# A nanobody against a LytTR domain

A histidine on a short strand, with helices nearby, marks this site on a LytTR family transcriptional regulator DNA-binding domain-containing protein from Eubacteriales. The binder is a nanobody. All structures here are computed, and every verdict on binding comes from a predicted score for the interface, not an experiment.

Target: MNKFIISKRQETYILRLNDILYMEKNLRKIKVYIDGEFYPEQSCIEFYGKFPDVMRHLDRRFMHCHRSYVINMDKIVVMSHNTIFMEKNLKVYMGRNTYSKAKEILGRYLAKKFG

Starting nanobody: DVQLVESGGGLVQPGGSLRLSCAASGRTYSIYITGWFRQAPGKEREFVVAILSDGRTQDAVSLEGRFTISRDNAKNTVYLQINSLRPEDTAVYYCASTTFYYGDDGLLPSDYDYWGQGTLVTVSS

Modelled complex:
Amino acid sequence: MNKFIISKRQETYILRLNDILYMEKNLRKIKVYIDGEFYPEQSCIEFYGKFPDVMRHLDRRFMHCHRSYVINMDKIVVMSHNTIFMEKNLKVYMGRNTYSKAKEILGRYLAKKFG
Amino acid sequence: DVQLVESGGGLVQPGGSLRLSCAASGRTYSIYITGWFRQAPGKEREFVVAILSDGRTQDAVSLEGRFTISRDNAKNTVYLQINSLRPEDTAVYYCASTTFYYGDDGLLPSDYDYWGQGTLVTVSS
Repeated sequence: MNKFIISKRQETYILRLNDILYMEKNLRKIKVYIDGEFYPEQSCIEFYGKFPDVMRHLDRRFMHCHRSYVINMDKIVVMSHNTIFMEKNLKVYMGRNTYSKAKEILGRYLAKKFG
Repeated sequence: DVQLVESGGGLVQPGGSLRLSCAASGRTYSIYITGWFRQAPGKEREFVVAILSDGRTQDAVSLEGRFTISRDNAKNTVYLQINSLRPEDTAVYYCASTTFYYGDDGLLPSDYDYWGQGTLVTVSS
């Protein structure tokens, strides 16, 4: 499936996976950061959810390597100094051990995709 | 946190079969992957088979399908069926899981955050 669906009381968002940059969880809310070219006046959508449920509707381009983040690996630009730099000038900060694991995962993902 | 307890190891004859169990407790809803590894004396821990939360499985090609993984979600238990046992299969078998999704099918021990104590399988000569 190439779509991620967020159903809210008044709206249904149908997001292409390639337009999702990353997700951030705070308490019980998940914030989805999107590349907004095809979505009117919206660069971020919030909903209540849990990452295990979310990941069931995503594919291999996404990693859940941090308690608070799900990252689209196709949208990573640079990894440097415990920071993952995403497209659209967005940044995700991680602790040393989590960052090191994320860097290893990205390396394996890129090797499979281009190797 | 997740706790894992293996059981079902023992002494078997060559050509026999054995089923190992891995019972999980704690944050089991958050488990993305459960895998089996084994470690023979003097060797490094090696990947055997894994099952993802969506039911997909991944096995070590060198084991030629003799090792089958299954899951009973009602019991939070993952099973390893070992068929056509050989003396080379003698090892301590470990169950492992993780509550993070690392993008790969869980082929490396470093992909797993939680480990059981292990259960010994001995295949007699």

Numbering is sequential along each chain, with no antibody scheme. All mutations are in the binder, and each mutant is built on and compared with the running best, initially the starting nanobody.

## F100Y + Y101F + D111V

In CDR3, F100 lies along target H64 through R67, Y101 touches target M55 and pairs backbones with H64, and D111 forms salt bridges with target K101 and R108. Can the rings trade a hydroxyl while the acid becomes valine?

The mutant is predicted to bind far worse, with no reliable pose. Lost charge pairing is one possible cause.

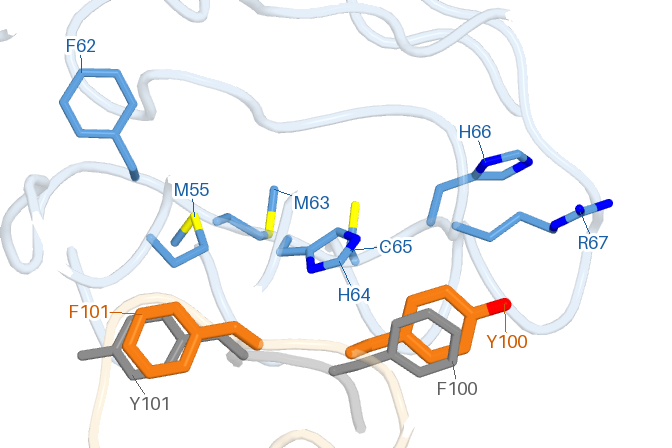
F100Y and Y101F near target M55 and H64 through R67, with old side chains gray, new ones orange and target residues blue. In every panel, a dashed line is a polar contact in that particular model; the description keeps to bonds found in a majority of the models.

## Y32F + Y102V + S110R

Y32 in CDR1 rests on target P52 and M55 and hydrogen-bonds to H64. Y102 contacts target C65, K101 and I105, and S110 makes a backbone hydrogen bond to K101. What does replacing them do?

The combination is computed to be strongly unfavorable, and its placement is uncertain. Phenylalanine lacks the hydroxyl, valine covers less surface, and arginine may repel the target lysine.

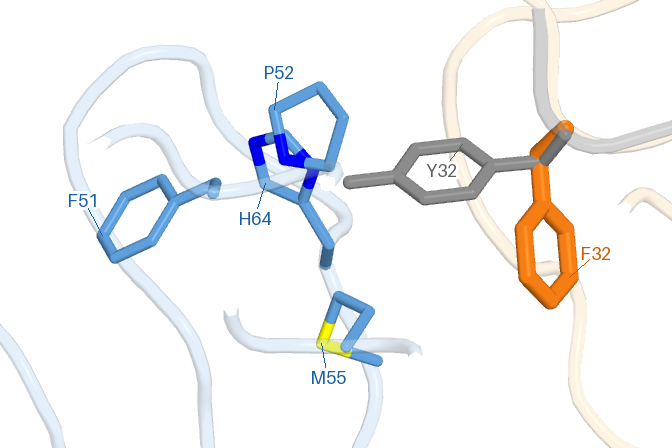
Y32F, overlaid on the earlier pose, near target P52, M55 and H64.

## Y32F + Y101D

Both tyrosines meet target M55 and H64. How do phenylalanine and aspartate compare?

They are far inferior by the score, with no dependable docking. Aspartate probably makes a poor neighbor for the nonpolar methionine.

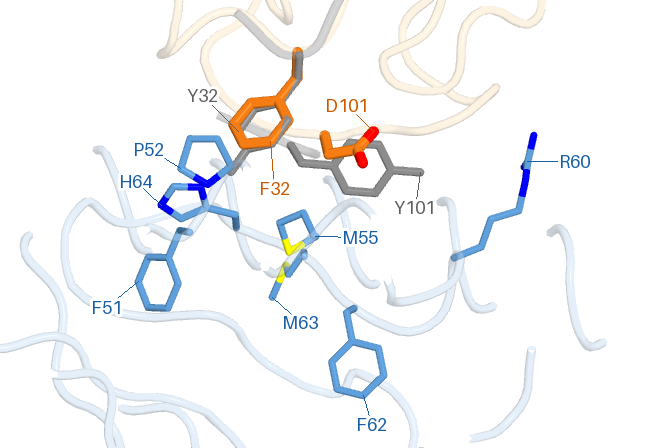
Y32F and Y101D, overlaid on the earlier pose, near target M55 and H64.

## D104N + D111N

D104 has no steady partner, while D111 pairs with target K101 and R108 and sits near the like-charged E104. What if both become amides?

This is predicted to weaken binding greatly, leaving the pose unresolved. Asparagine keeps the size but removes the charge, suggesting that this basic surface favors acids.

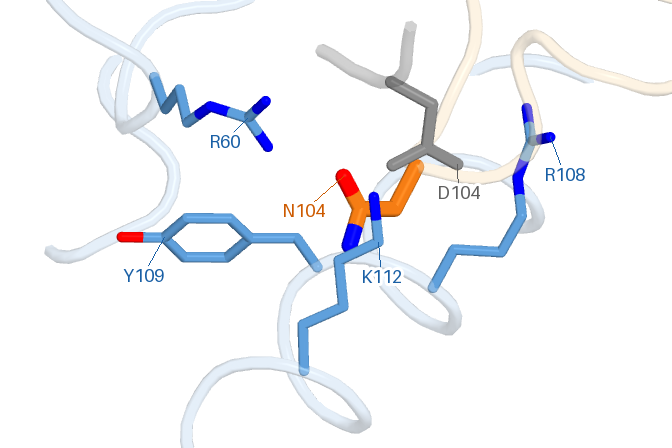
D104N, overlaid on the earlier pose, near target R60, R108 and K112.

## Y32Q + D105R + D111W

Y32 covers target P52, M55 and H64, D105 lacks a regular contact, and D111 pairs with target K101 and R108. How does the mutant fare?

The mutations are predicted to be severely damaging, and no clear arrangement emerges. Losing a ring and making CDR3 more positive could both contribute.

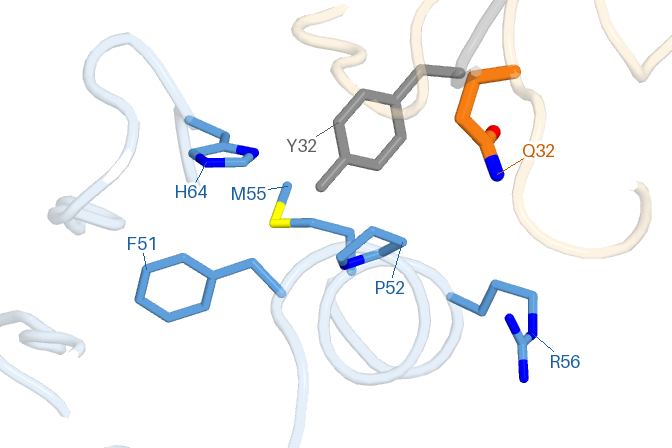
Y32Q near target P52, M55 and H64.

## Y102M + G103H

Y102 leans on target C65, K101 and I105, while G103 touches nothing consistently. Do methionine and histidine suit this stretch?

Binding is predicted to be much worse, with no settled pose. Methionine lacks the flat ring, and histidine may restrict a turn that glycine allows.

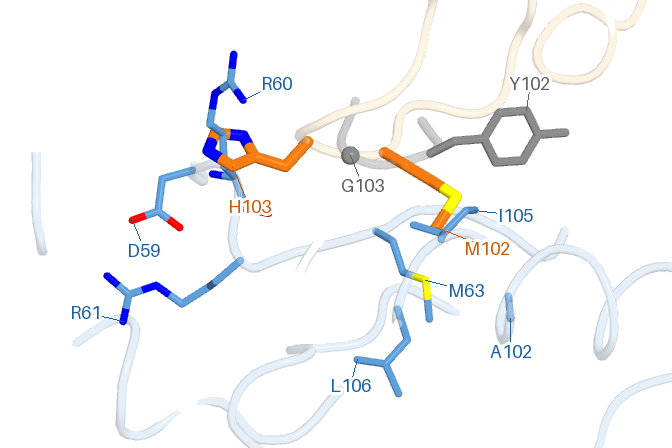
Y102M and G103H, overlaid on the earlier pose, near target R60, M63 and I105.

## Y29D + F100P + Y102I

Y29 in CDR1 sits on target P52 and hydrogen-bonds to D53. F100 and Y102 flank target C65. What happens without these rings?

The mutant is greatly inferior by the score and cannot be placed reliably. Aspartate may repel target D53, and proline may distort CDR3.

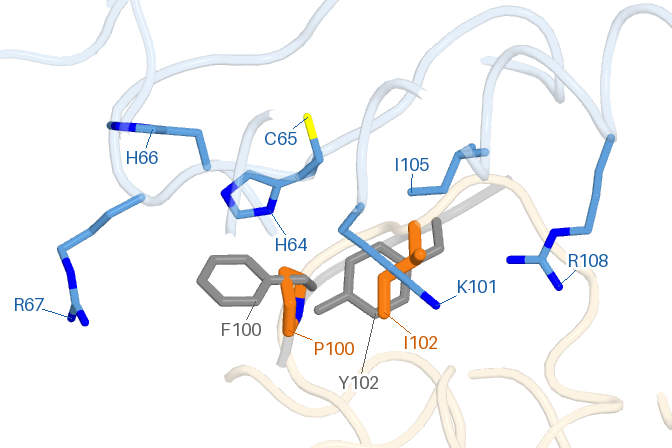
F100P and Y102I, overlaid on the earlier pose, near target C65, H66 and I105.

## T99E + F100L + Y102D

T99 grazes target H64, F100 lies along H64 through R67, and Y102 reaches target I105. Do two acids and a leucine fit here?

They are computed to be highly unfavorable, giving no trustworthy pose. Even near basic residues, charge may not make up for lost aromatic packing.

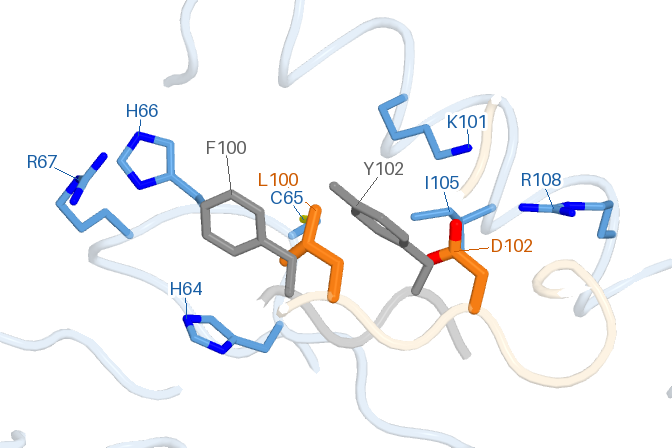
F100L and Y102D, overlaid on the earlier pose, near target H64, C65 and I105.

## Y32I + D104L

Y32 hydrogen-bonds to target H64, and D104 has no lasting contact. What do aliphatic replacements bring?

The pair is predicted to weaken binding sharply, and the docking is doubtful. Isoleucine offers neither ring nor hydroxyl, though the lost acid may also matter.

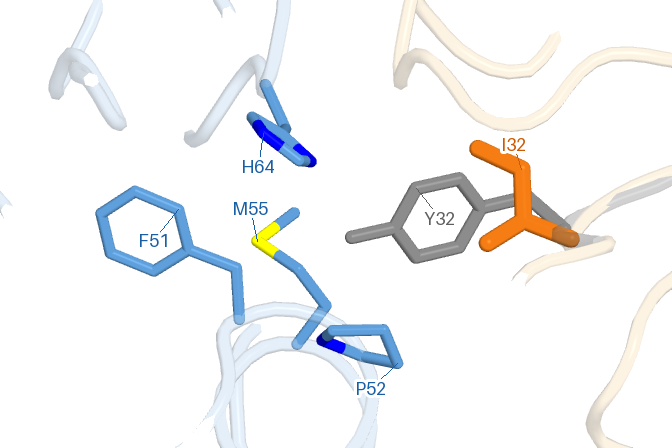
Y32I, overlaid on the earlier pose, near target P52, M55 and H64.

## F100Y + L108D

F100 rests against target H64 through R67, and L108 brushes target E104 and R108. What comes of making both more polar?

The mutant is predicted to bind much worse, without a convincing pose. The hydroxyl may be hard to accommodate, or aspartate may repel target E104.

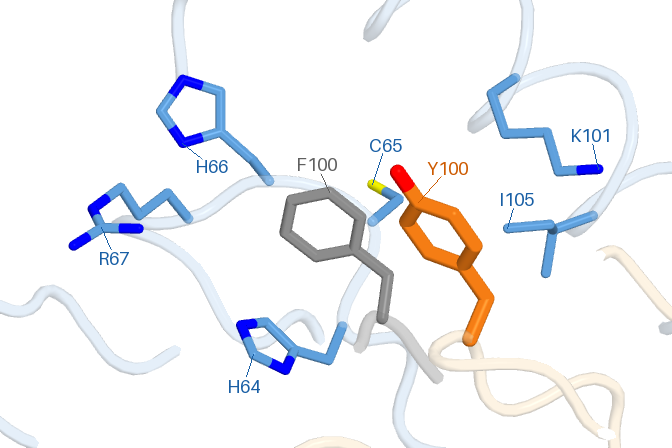
F100Y near target H64 through R67.

## Y29R + R56K

Y29 contacts target P52 and D53, while binder R56 in CDR2 sits near the like-charged target R60. Can arginine and lysine take their places?

The score rates this mutant far inferior, and its position is unclear. Arginine could in principle pair with D53, but may miss the ring's fit against proline.

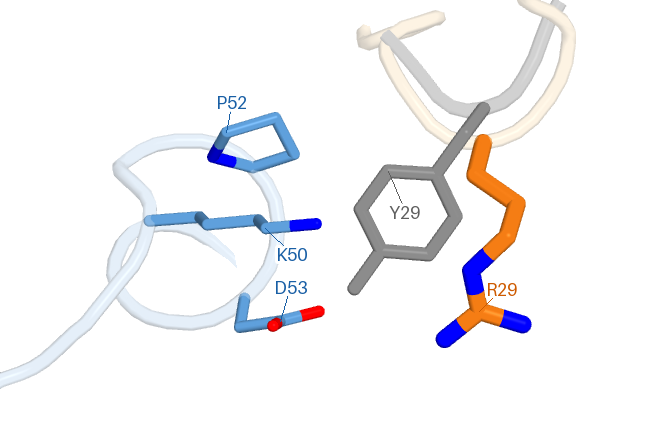
Y29R near target K50, P52 and D53.

## Y29N + Y102P + S110Q

Y29 meets target P52 and D53, Y102 meets target C65, K101 and I105, and S110 bonds to K101 through a backbone contact. How do the replacements perform?

They are predicted to be very damaging, with no firm pose. Packing is probably lost in both loops.

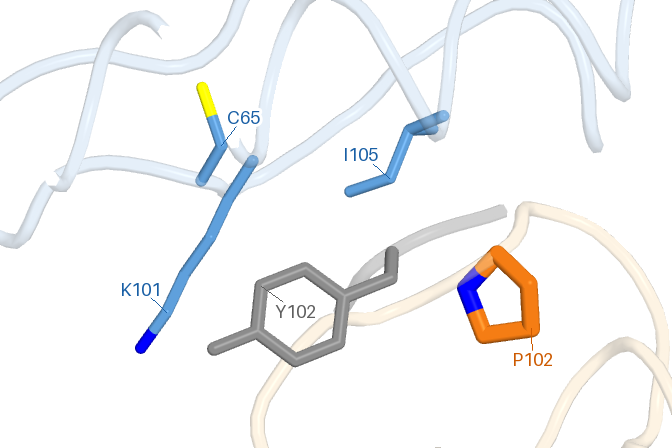
Y102P near target C65, K101 and I105.

## I33V + G106T

Neither I33 in CDR1 nor G106 in CDR3 regularly touches the target. Does changing them matter?

This mutant is predicted to bind better and becomes the running best. The new residues also lack steady contacts, so any effect is presumably indirect, perhaps through loop shape. In this model D105 forms a salt bridge with target K112, and Y29 also hydrogen-bonds to target R56.

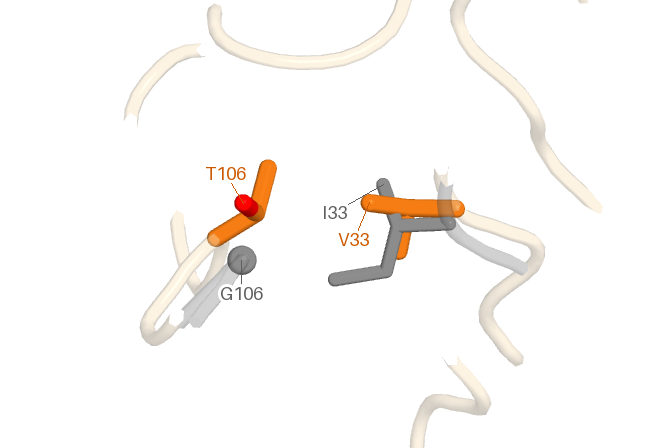
I33V and G106T, with no target residue near enough to draw.

## S30I + D105Y

S30 skims target P52, and D105 now pairs with target K112. What do bulkier residues do?

The pair is computed to be very unfavorable, with an uncertain pose. Isoleucine may crowd CDR1 near the proline, but the contacts do not settle the cause.

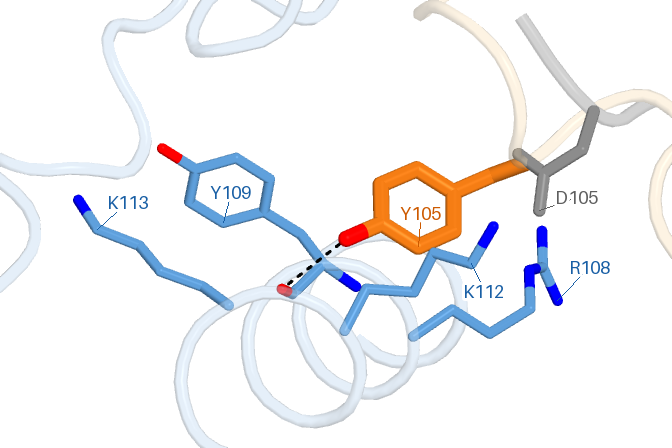
D105Y near target R108, Y109 and K112.

## Y29A + Y101G + D105A

Y29 touches target P52, D53 and R56, Y101 touches target M55 and H64, and D105 reaches target K112. What if all are trimmed?

Trimming is predicted to weaken binding drastically, and no stable placement appears. Much packing surface goes, and glycine may loosen the backbone pairing with H64.

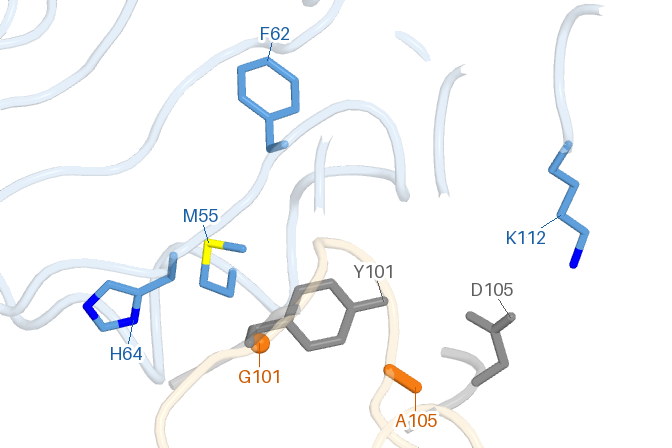
Y101G and D105A near target M55, H64 and K112.

## F100S + S110P + D111Q

F100 lies on target H64 through H66, while S110 and D111 hold target K101, with D111 also reaching R108. How does the interface respond?

The mutant is predicted to bind far worse and has no credible pose. Losing a ring, a backbone NH and a charge could each contribute.

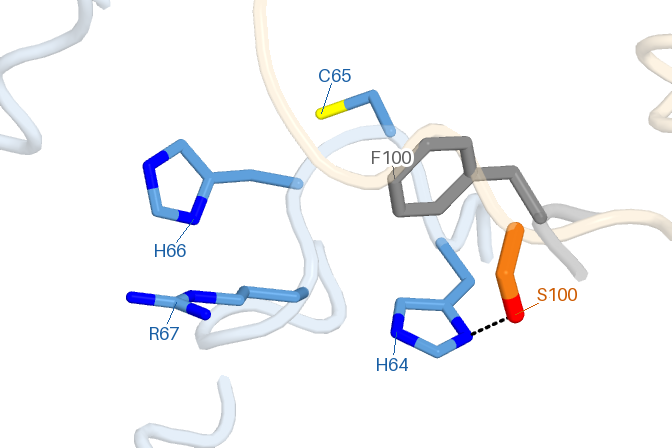
F100S near target H64 through R67.

## Y29R + F100Y

Y29 contacts target P52, D53 and R56, and F100 covers target H64 through H66. Do these mutations behave differently together on the current running best?

Again the result is computed to be strongly unfavorable, with the pose undetermined. Both mutations are suspect, although neither is tested alone.

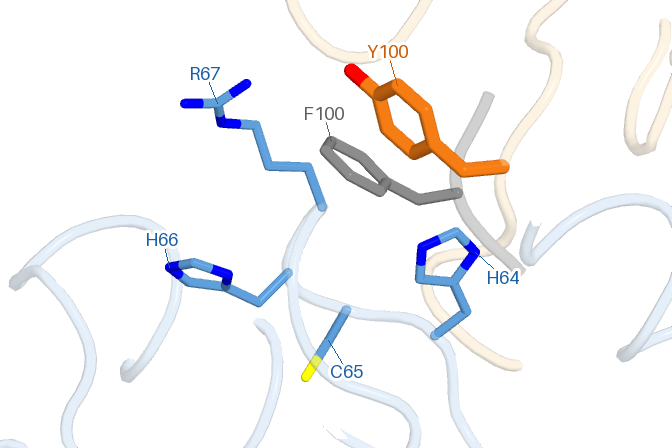
F100Y beside target H64, C65, H66 and R67.

## Y101W + D105W + L108F

Y101 touches target M55 and pairs backbones with H64, D105 bridges to target K112, and L108 lightly contacts target E104 and R108. What do larger aromatics do?

They are predicted to be advantageous, and the mutant becomes the running best. W101 keeps the backbone bond, though its M55 contact is not seen here. W105 has no steady partner, so the D105 salt bridge appears dispensable. F108 settles against target R108, plausibly because a ring suits arginine's flat end, but no single mutation can be credited.

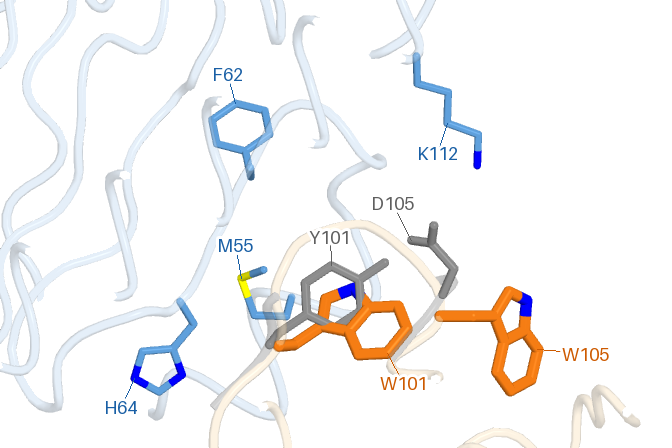
Y101W and D105W near target M55, H64 and K112.

## L107T + D113N

L107 and D113 in CDR3 make no consistent target contact. What follows from threonine and asparagine?

The pair is predicted to strengthen binding and is carried forward. Neither new residue holds a contact, but Y29 now also lies against target K50. A subtle repositioning is possible, though the contacts do not explain how.

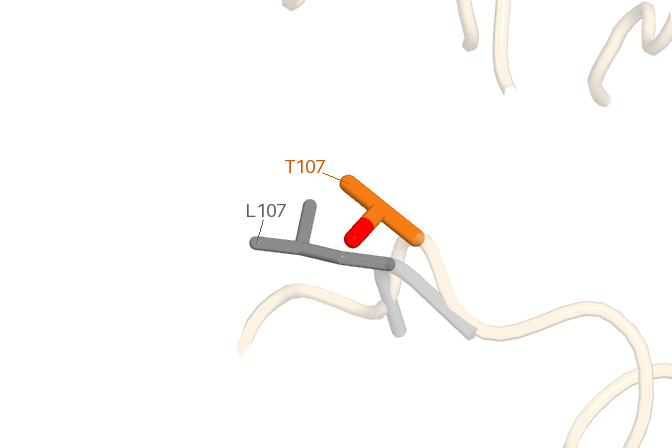
L107T, with no target residue close enough to show.

## The resulting nanobody

The overall best carries I33V + Y101W + D105W + G106T + L107T + L108F + D113N. It is predicted to bind far better than the start, with a confidently modelled interface in which W101 contacts target M55 and D104 forms a salt bridge with target K112.

Final nanobody: DVQLVESGGGLVQPGGSLRLSCAASGRTYSIYVTGWFRQAPGKEREFVVAILSDGRTQDAVSLEGRFTISRDNAKNTVYLQINSLRPEDTAVYYCASTTFWYGDWTTFPSDYNYWGQGTLVTVSS

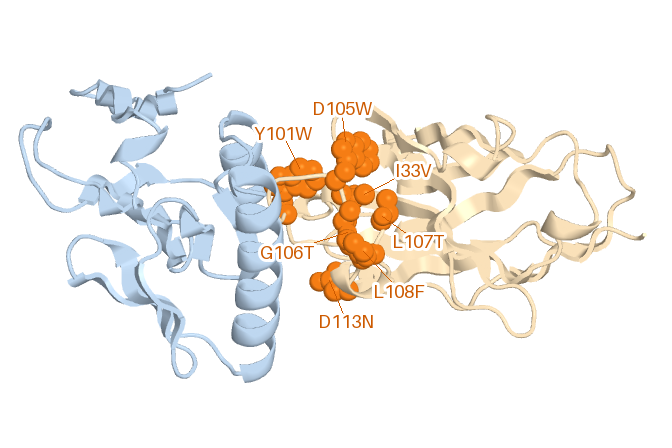
The final complex, with the target pale blue, the binder pale orange and mutated side chains as orange spheres.

## What the predictions favor

The predictions favor aromatic side chains around target H64 and the neighboring helices. Binder Y29 covers target K50, P52 and D53, and Y32 covers P52 and M55 while hydrogen-bonding to H64. Binder F100 lies along H64 through H66, tryptophan or tyrosine at 101 pairs backbones with H64, and Y102 reaches target C65, K101 and I105.

On the target's basic helix, they favor an acid at binder 111 for K101 and R108, an acid at 104 for K112, serine at 110 for the backbone bond, and a ring at 108 against the arginine.

They argue against shrinking the central rings, neutralizing D111 or putting proline at CDR3 contacts, and even Y32F and F100Y appear only in mutants predicted to bind far worse. The computed gains come mostly with changes around this core. Because every mutant combines mutations, these preferences for individual positions remain inferences.